# An antibody Fv against the phage tail tube protein GTA-gp10

The starting design is an antibody Fv whose heavy and light chains sit together over a short loop and neighbouring helices of the phage tail tube protein GTA-gp10. All structures and outcomes here are computed predictions, untested by experiment.

Target: MVNRHRGEICAMLDGREWTLCLTLGALAELEASFGAEDLAVLLRRFSASPLSAGDIIKIVAAGLRGGGNEIAASEVAQMRTEGGVTGFARIVSELLSATFGESKSQLPAVNN

Starting design: VH: QITLKESGPTLVKPTQTLTLTCTFSGFSLSTSLVSVSWIRQPPGKALEWLASIDWNDLKYYNPSLKSRLTVTKDTSKNQVVLTMTNMDPVDTATYYCARIYLVEPTYWGQGTLVTVSS VL: DIQMTQSPSSLSTSVGDRVTITCRASQDIGEALAWYQQKPGKAPKLLIYDIYSGAVGVASRFSGSGSGTDFTFTISSLQPEDVATYFCQQFDSLPHTFGQGTKLEIK

A model of the two together, with the target as the first chain:
Amino acid sequence: MVNRHRGEICAMLDGREWTLCLTLGALAELEASFGAEDLAVLLRRFSASPLSAGDIIKIVAAGLRGGGNEIAASEVAQMRTEGGVTGFARIVSELLSATFGESKSQLPAVNN
Amino acid sequence: QITLKESGPTLVKPTQTLTLTCTFSGFSLSTSLVSVSWIRQPPGKALEWLASIDWNDLKYYNPSLKSRLTVTKDTSKNQVVLTMTNMDPVDTATYYCARIYLVEPTYWGQGTLVTVSS
Amino acid sequence: DIQMTQSPSSLSTSVGDRVTITCRASQDIGEALAWYQQKPGKAPKLLIYDIYSGAVGVASRFSGSGSGTDFTFTISSLQPEDVATYFCQQFDSLPHTFGQGTKLEIK
């Protein structure tokens, strides 16, 4: 059972259900991976430009680890979901929405 | 089905202000991490990114043109509006709006040619 | 701003030939590069979203490779409908910037 209030989502990967969550630790991991100095820069990167396949793998892996799963990015790269790339895009969208919410402005604008 | 369409004047005199509207369907600008961008292409030249506005109402401008550009949105009407001041003949171009969303294909409007001349 | 230098500026070749177009970024952009096809009077069409995969509904003869600063777009076997101008675009950072284009013709 996932708690959307805590930023958790459920996703079907490889035919089974997984819990994903971008915990503070997962977000710090992503900041380092994307070369972002803080969350505002990271969020701007995600909204200003499309995500590459490598970006998706990083986000899904961080979410799976934050959701309590011990999994490497190389394992995530081999996973399948319904809809392929579109399915992964939906999972990332739901995860980021659960983490940051729609129309939230809690993250300050940086160098706009 | 996702569609975008640019509308506005096709002829503008030098020094006037250009206002272009992007009307879209098949997606919402309320969806997290969705953005709409304005891009132009002068005849026979490379594409140039102008501005973007995202789901969180953050606005991004090409630094070389920032003083002349304003982008706004009306989510209830599915519209994004670009305003560009002090138009000059060098600004003659086809203007496009496009949707950017994560890994999904960037969807482009058909474009509208804006000519700036006396 | 990240400058995108594309070569060649034009290319004329035969149906069935392998076509190679290169794009160089002025700084490391990782894998954040797209390739577009543009036919006269039409909006650009995305062909390669990421250097490793084509967009949905794009023919398998189109491929991209590279990372960092040097990128290659390939058409494995040129078809008559591939006559167009091809652009690279970086999406690593704003402002997003585009190559000047390569005009591809069939001789």

Numbering runs sequentially along each chain, without an antibody scheme, and binder residues are labelled heavy or light.

The light chain meets the target loop from Ser49 to Ser52, with light His96 and the backbone of light Phe91 hydrogen bonding to target Ser49. CDR-H2 gathers around target Ser47, at the end of the preceding helix. CDR-H1 and CDR-H3 lay hydrophobic side chains against target Phe46, Leu51, Ile56, Val85 and Leu96. Each candidate is made from, and compared with, the best design so far, called the template.

## CDR-L1 and heavy-chain positions

The first candidate swaps heavy Tyr60 to Phe and light Ala32 to Tyr. Basically, the pair pushes predicted binding upward. Heavy Tyr60 hydrogen bonds to target Ser47 and leans on Arg44, whereas Phe, lacking the hydroxyl, rests against target Ser47 and Ala48. Light Ala32 has no lasting contact, but Tyr reaches far enough to hydrogen bond to target Arg45 and Asp55 and lie against Ser52. Light Glu31 also engages target Ser52, while light Tyr49 lets go of target Pro50 and Leu51. Neither swap can be credited alone, and both enter the template.

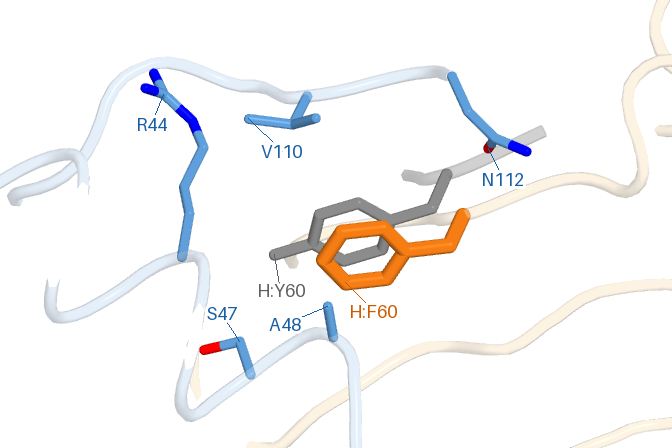
Heavy Tyr60 to Phe, with the old side chain gray, the new one orange, and target Arg44, Ser47 and Ala48 blue. Dashes in these pictures mark polar contacts in a single prediction; only those that persist from model to model count as bonds in the text.

If heavy Thr31 to Asp and heavy Phe60 to Tyr are made together, binding is expected to suffer. Heavy Thr31 only grazes target Ser93, and Asp finds no partner. The restored heavy Tyr60 touches target Ala48 but not Ser47, and light Phe91 loses its backbone hydrogen bond to target Ser49. Either swap could be responsible, and the template stays.

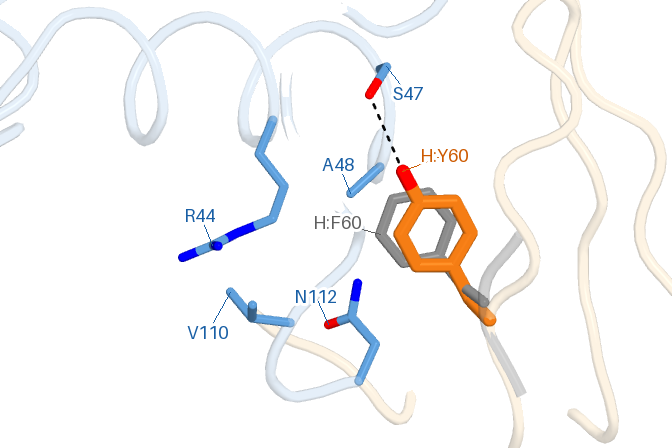
Heavy Phe60 to Tyr, beside target Arg44, Ser47 and Ala48.

Set against the template, light Glu31 to Gln is predicted to roughly match it. Both side chains touch and hydrogen bond to target Ser52. The neutral amide removes a negative charge near target Asp55 without evident benefit, which suggests that the repulsion costs little. The template keeps Glu.

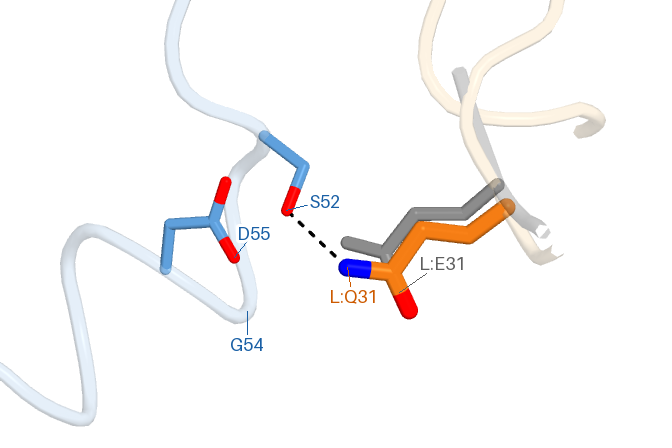
Light Glu31 to Gln, beside target Ser52, Gly54 and Asp55.

The next candidate combines heavy Tyr101 to Thr with light Tyr32 to Pro. Binding-wise, it is predicted to be severely impaired. In the template, heavy Tyr101 hydrogen bonds to target Ser93, and light Tyr32 to target Arg45 and Asp55. The candidate cannot be placed reliably on the target, so its contacts are unknown. The blame cannot be divided, and both swaps are dropped.

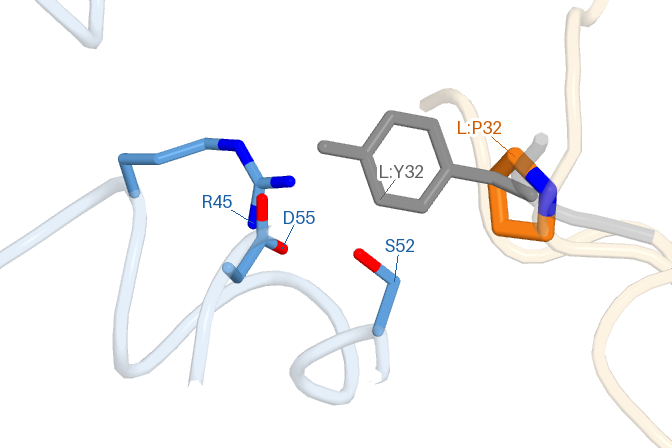
Light Tyr32 to Pro, one swap of the pair, with target Arg45, Ser52 and Asp55.

Where light Tyr32 to Pro is made alone, predicted affinity falls steeply. Again no dependable binding position emerges, so this swap suffices to do the damage and is rejected. Proline has none of tyrosine's reach or side-chain hydrogen bonding, and its ring may also distort the CDR-L1 backbone.

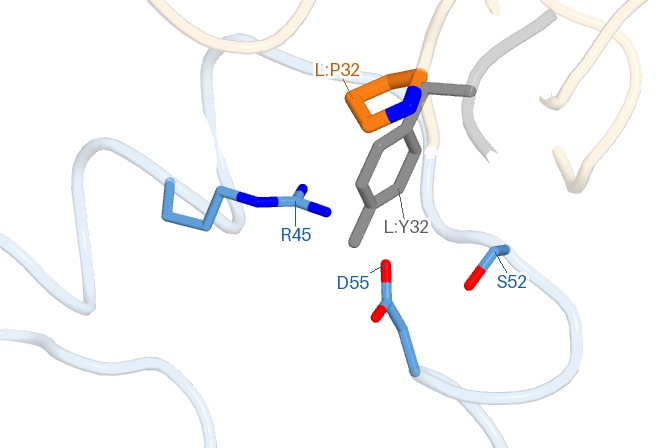
Light Tyr32 to Pro on its own, with target Arg45, Ser52 and Asp55.

## CDR-H2 and the light-chain loops

Swapping heavy Leu58 to Trp moves predicted binding essentially nowhere. Leu only brushes target Ser47, while the broad indole spreads over target Leu43, Arg44, Ser47 and Val110. More contact need not mean a better design, and the contacts do not show why it brings nothing here. Leu stays.

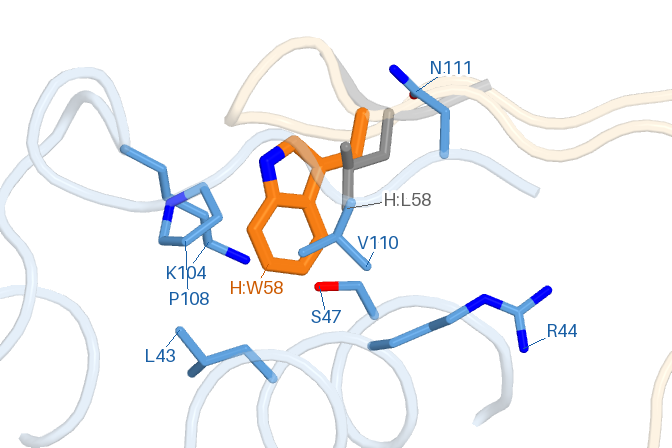
Heavy Leu58 to Trp, among target Leu43, Arg44, Ser47 and Val110.

If light Tyr32 is swapped to Leu, binding is expected to be badly compromised. Leu cannot supply tyrosine's hydrogen bonds to target Arg45 and Asp55, and the complex has no trustworthy arrangement. Yet the starting design docks with Ala here, so lost bonds are probably only part of the story. A branched, oily side chain may fit poorly against this charged patch. The template keeps Tyr.

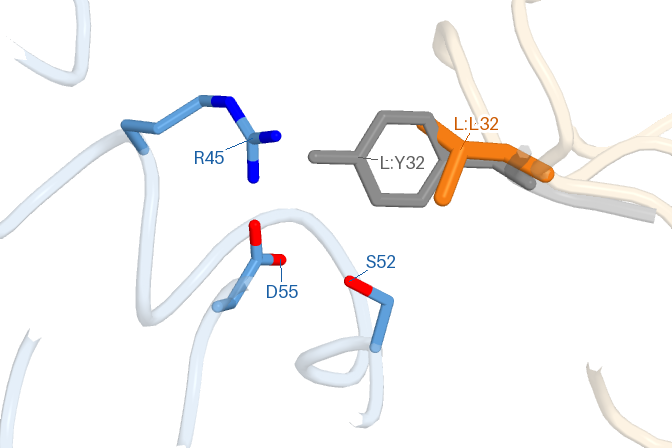
Light Tyr32 to Leu, laid onto the template's pose, with target Arg45, Ser52 and Asp55.

Compared with the template, heavy Asp57 to Phe is predicted to underperform. Neither residue holds a steady contact with the target, and the only other change is that heavy Asp54 settles against target Ser47. The contacts do not explain the decline, and the swap is left out.

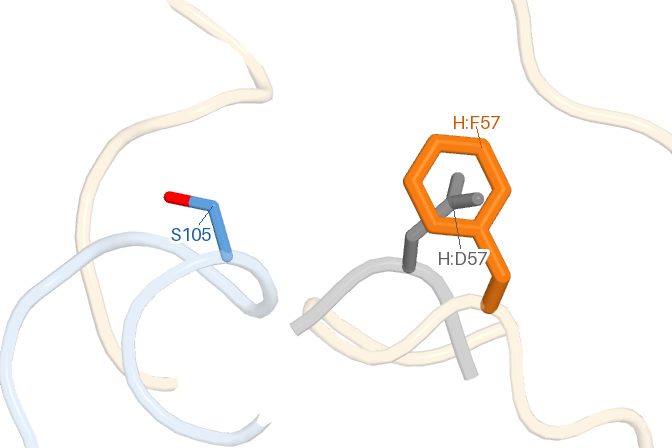
Heavy Asp57 to Phe, shown with target Ser105.

In modelled binding, the light His96 to Ser candidate is greatly impaired. His lies against target Ser49 and hydrogen bonds to it and to the backbone of target Ala48. With Ser, the placement of the Fv becomes uncertain. Serine is polar too, but is probably too short to span the same gap, and His is retained.

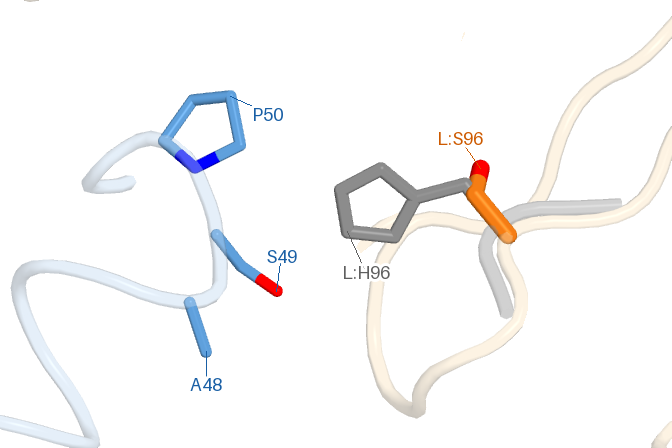
Light His96 to Ser, laid onto the template's pose, with target Ala48, Ser49 and Pro50.

Where heavy Asp54 is swapped to Ala, predicted affinity climbs sharply. Asp hydrogen bonds to target Ser47, whereas Ala simply nestles against it. Heavy Asn56 now bonds to that serine, and heavy Leu58 meets target Arg44. A plausible reading is that stripping water from a carboxylate costs more than its hydrogen bond repays, especially when a neutral neighbour can do the job. Ala joins the template.

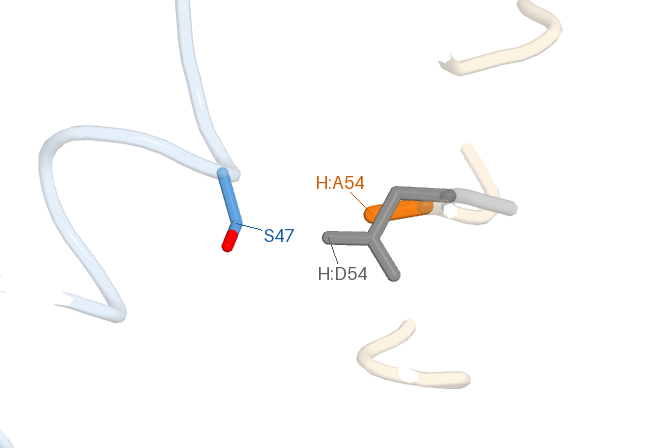
Heavy Asp54 to Ala, beside target Ser47.

## The heavy-chain loops along the target helices

Swapping heavy Tyr101 to Ile pushes predicted binding upward. Tyr touches and hydrogen bonds to target Ser93, while Ile makes no lasting contact. Elsewhere, heavy Leu58 gains target Ser47, Ala109 and Val110, while heavy Leu33, Ile100 and Leu102 lose target Phe46, Pro50 and Leu51, respectively. The local contacts do not explain the gain, which may come from a resettling of the heavy chain. Ile is carried forward.

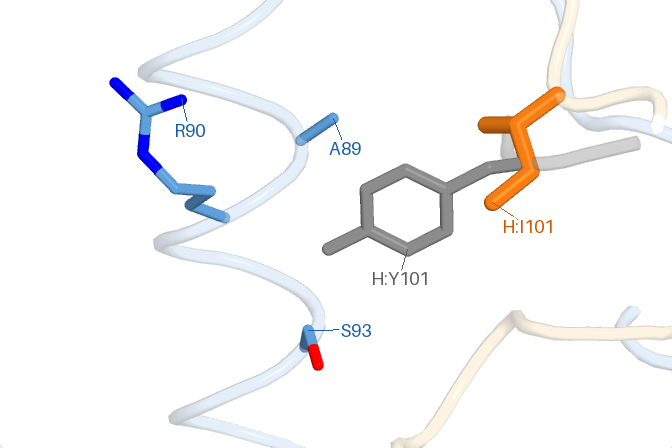
Heavy Tyr101 to Ile, near target Ala89, Arg90 and Ser93.

If heavy Leu33 is swapped to Gly, binding is expected to weaken. Leu covers a largely hydrophobic patch of target Leu51, Val92, Ser93 and Leu96, and Gly has no side chain to offer it. Hydrogen bonds from heavy Ser32 to target Ser97 and from the heavy Tyr61 backbone to target Asn112 also vanish. Lost burial, perhaps with a looser loop, is the likely cause. Leu stays.

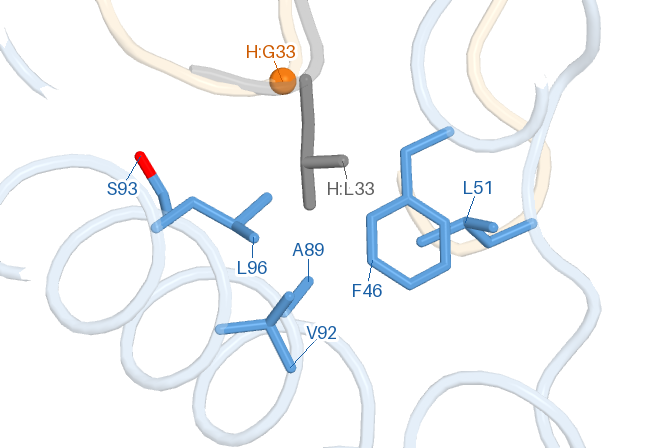
Heavy Leu33 to Gly, with target Leu51, Val92, Ser93 and Leu96.

Set beside the template, heavy Trp55 to Tyr falls short in predicted binding. Trp lies against target Phe46 and Ser47, whereas Tyr only skims target Ser47 and Lys104. The smaller ring apparently cannot cover the same surface, and the template is unchanged.

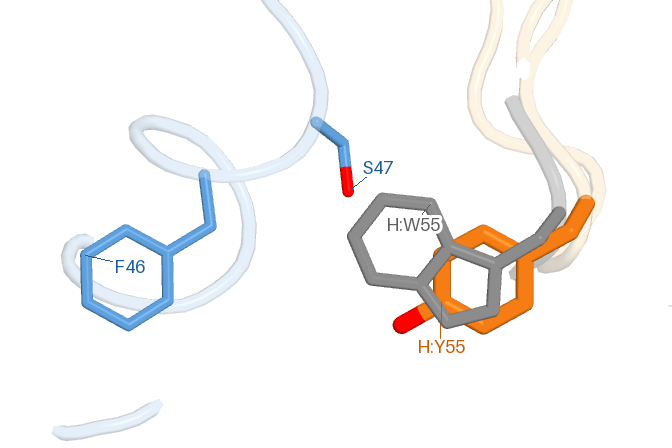
Heavy Trp55 to Tyr, beside target Phe46 and Ser47.

Another candidate pairs heavy Phe60 to Asn with heavy Tyr61 to Trp. Binding-wise, it is computed to be far poorer. Heavy Phe60 spans target Arg44, Ser47, Ala48 and Asn112, of which the smaller, polar Asn keeps only Ala48. Heavy Trp61 lacks its predecessor's backbone hydrogen bond to target Asn112. Heavy Asn56 also releases target Ser47, and heavy Leu58 leaves target Ala109 and Val110. Much of CDR-H2 seems to loosen, though neither swap is isolated. Both are discarded.

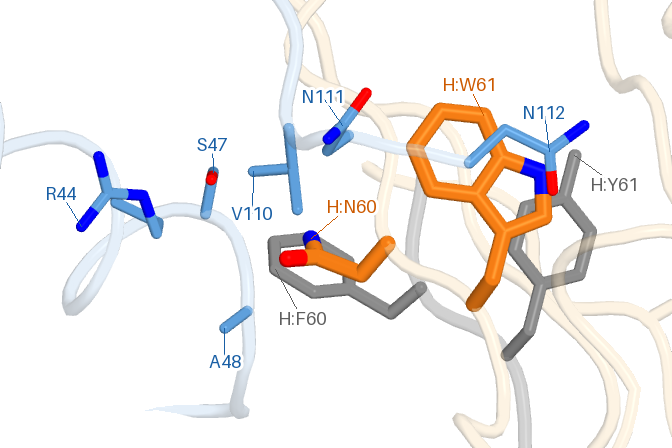
Heavy Phe60 to Asn and heavy Tyr61 to Trp, with target Arg44, Ser47, Ala48 and Asn112.

Where heavy Ser32 to Val and heavy Trp55 to Phe are combined, predicted affinity drops. Val touches target Leu96 and Ser97, but the serine's backbone bond to target Ser93 and its hydrogen bond to target Ser97 are gone. Phe, like Tyr before it, loses target Phe46 and hardly reaches Ser47. Either loss could matter, and neither swap is kept.

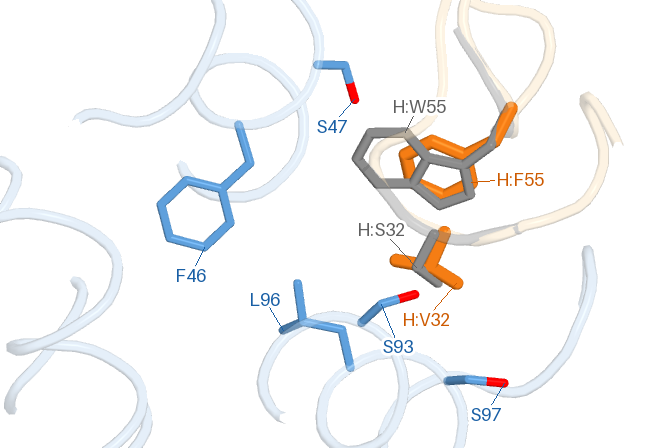
Heavy Ser32 to Val and heavy Trp55 to Phe, with target Phe46, Ser47, Ser93, Leu96 and Ser97.

Put simply, heavy Leu102 to Lys drives predicted binding far downward. Leu rests on target Pro50, and with Lys no credible docking is found. Bringing a charge against that nonpolar ring is probably costly, and the template keeps Leu.

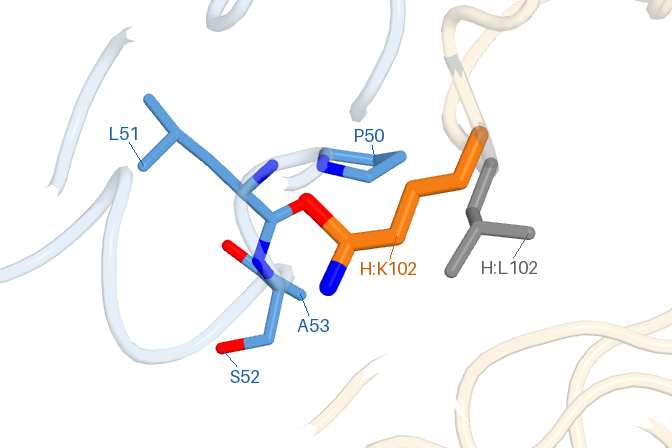
Heavy Leu102 to Lys, near target Pro50, Leu51, Ser52 and Ala53.

If heavy Ala54 is swapped to Val, binding is expected to decline. Both residues touch target Ser47, but with Val, heavy Leu58 loses its contact with that serine. Since Ala also outdoes Asp, the site seems to suit something both small and uncharged. Ala remains.

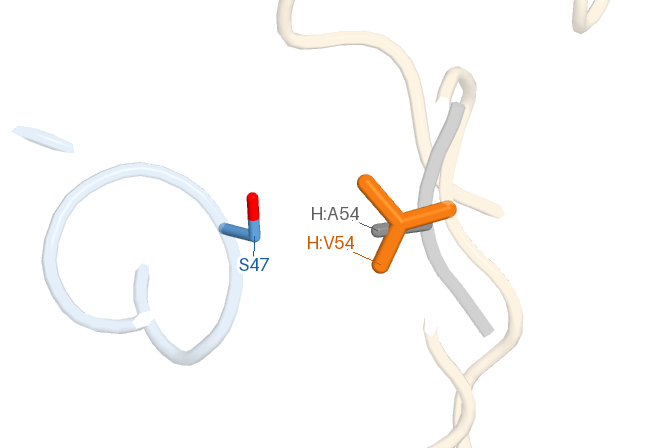
Heavy Ala54 to Val, beside target Ser47.

## The interface as a whole

The best design carries heavy Asp54 to Ala, heavy Tyr60 to Phe, heavy Tyr101 to Ile and light Ala32 to Tyr. It is predicted to bind far better than the start, and its interface is modelled with confidence.

Final design: VH: QITLKESGPTLVKPTQTLTLTCTFSGFSLSTSLVSVSWIRQPPGKALEWLASIAWNDLKFYNPSLKSRLTVTKDTSKNQVVLTMTNMDPVDTATYYCARIILVEPTYWGQGTLVTVSS VL: DIQMTQSPSSLSTSVGDRVTITCRASQDIGEYLAWYQQKPGKAPKLLIYDIYSGAVGVASRFSGSGSGTDFTFTISSLQPEDVATYFCQQFDSLPHTFGQGTKLEIK

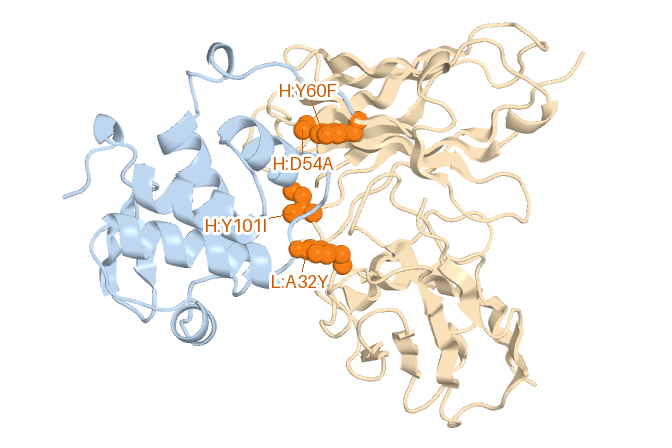
The whole final complex, with the target pale blue, the binder pale orange and side chains that differ from the start as orange spheres.

Around target Ser47, the predictions favor a close, uncharged fit: small Ala at heavy 54, broad Trp at heavy 55 and a hydrogen-bonding Asn at heavy 56. Phe at heavy 60 belongs to this arrangement, although it is never varied alone. On the light side, they favor polar rings with reach, namely light Tyr32 for target Arg45 and Asp55, and light His96 for target Ser49. They also favor leucines at heavy 33 and 102 against nonpolar target surface, and Ile over Tyr at heavy 101.

The predictions argue against charge or extra bulk at heavy 54, smaller rings at heavy 55, Gly at heavy 33, Phe at heavy 57, Lys at heavy 102, Pro or Leu at light 32, and Ser at light 96. Gln at light 31 and Trp at heavy 58 are tolerated, but bring no predicted gain.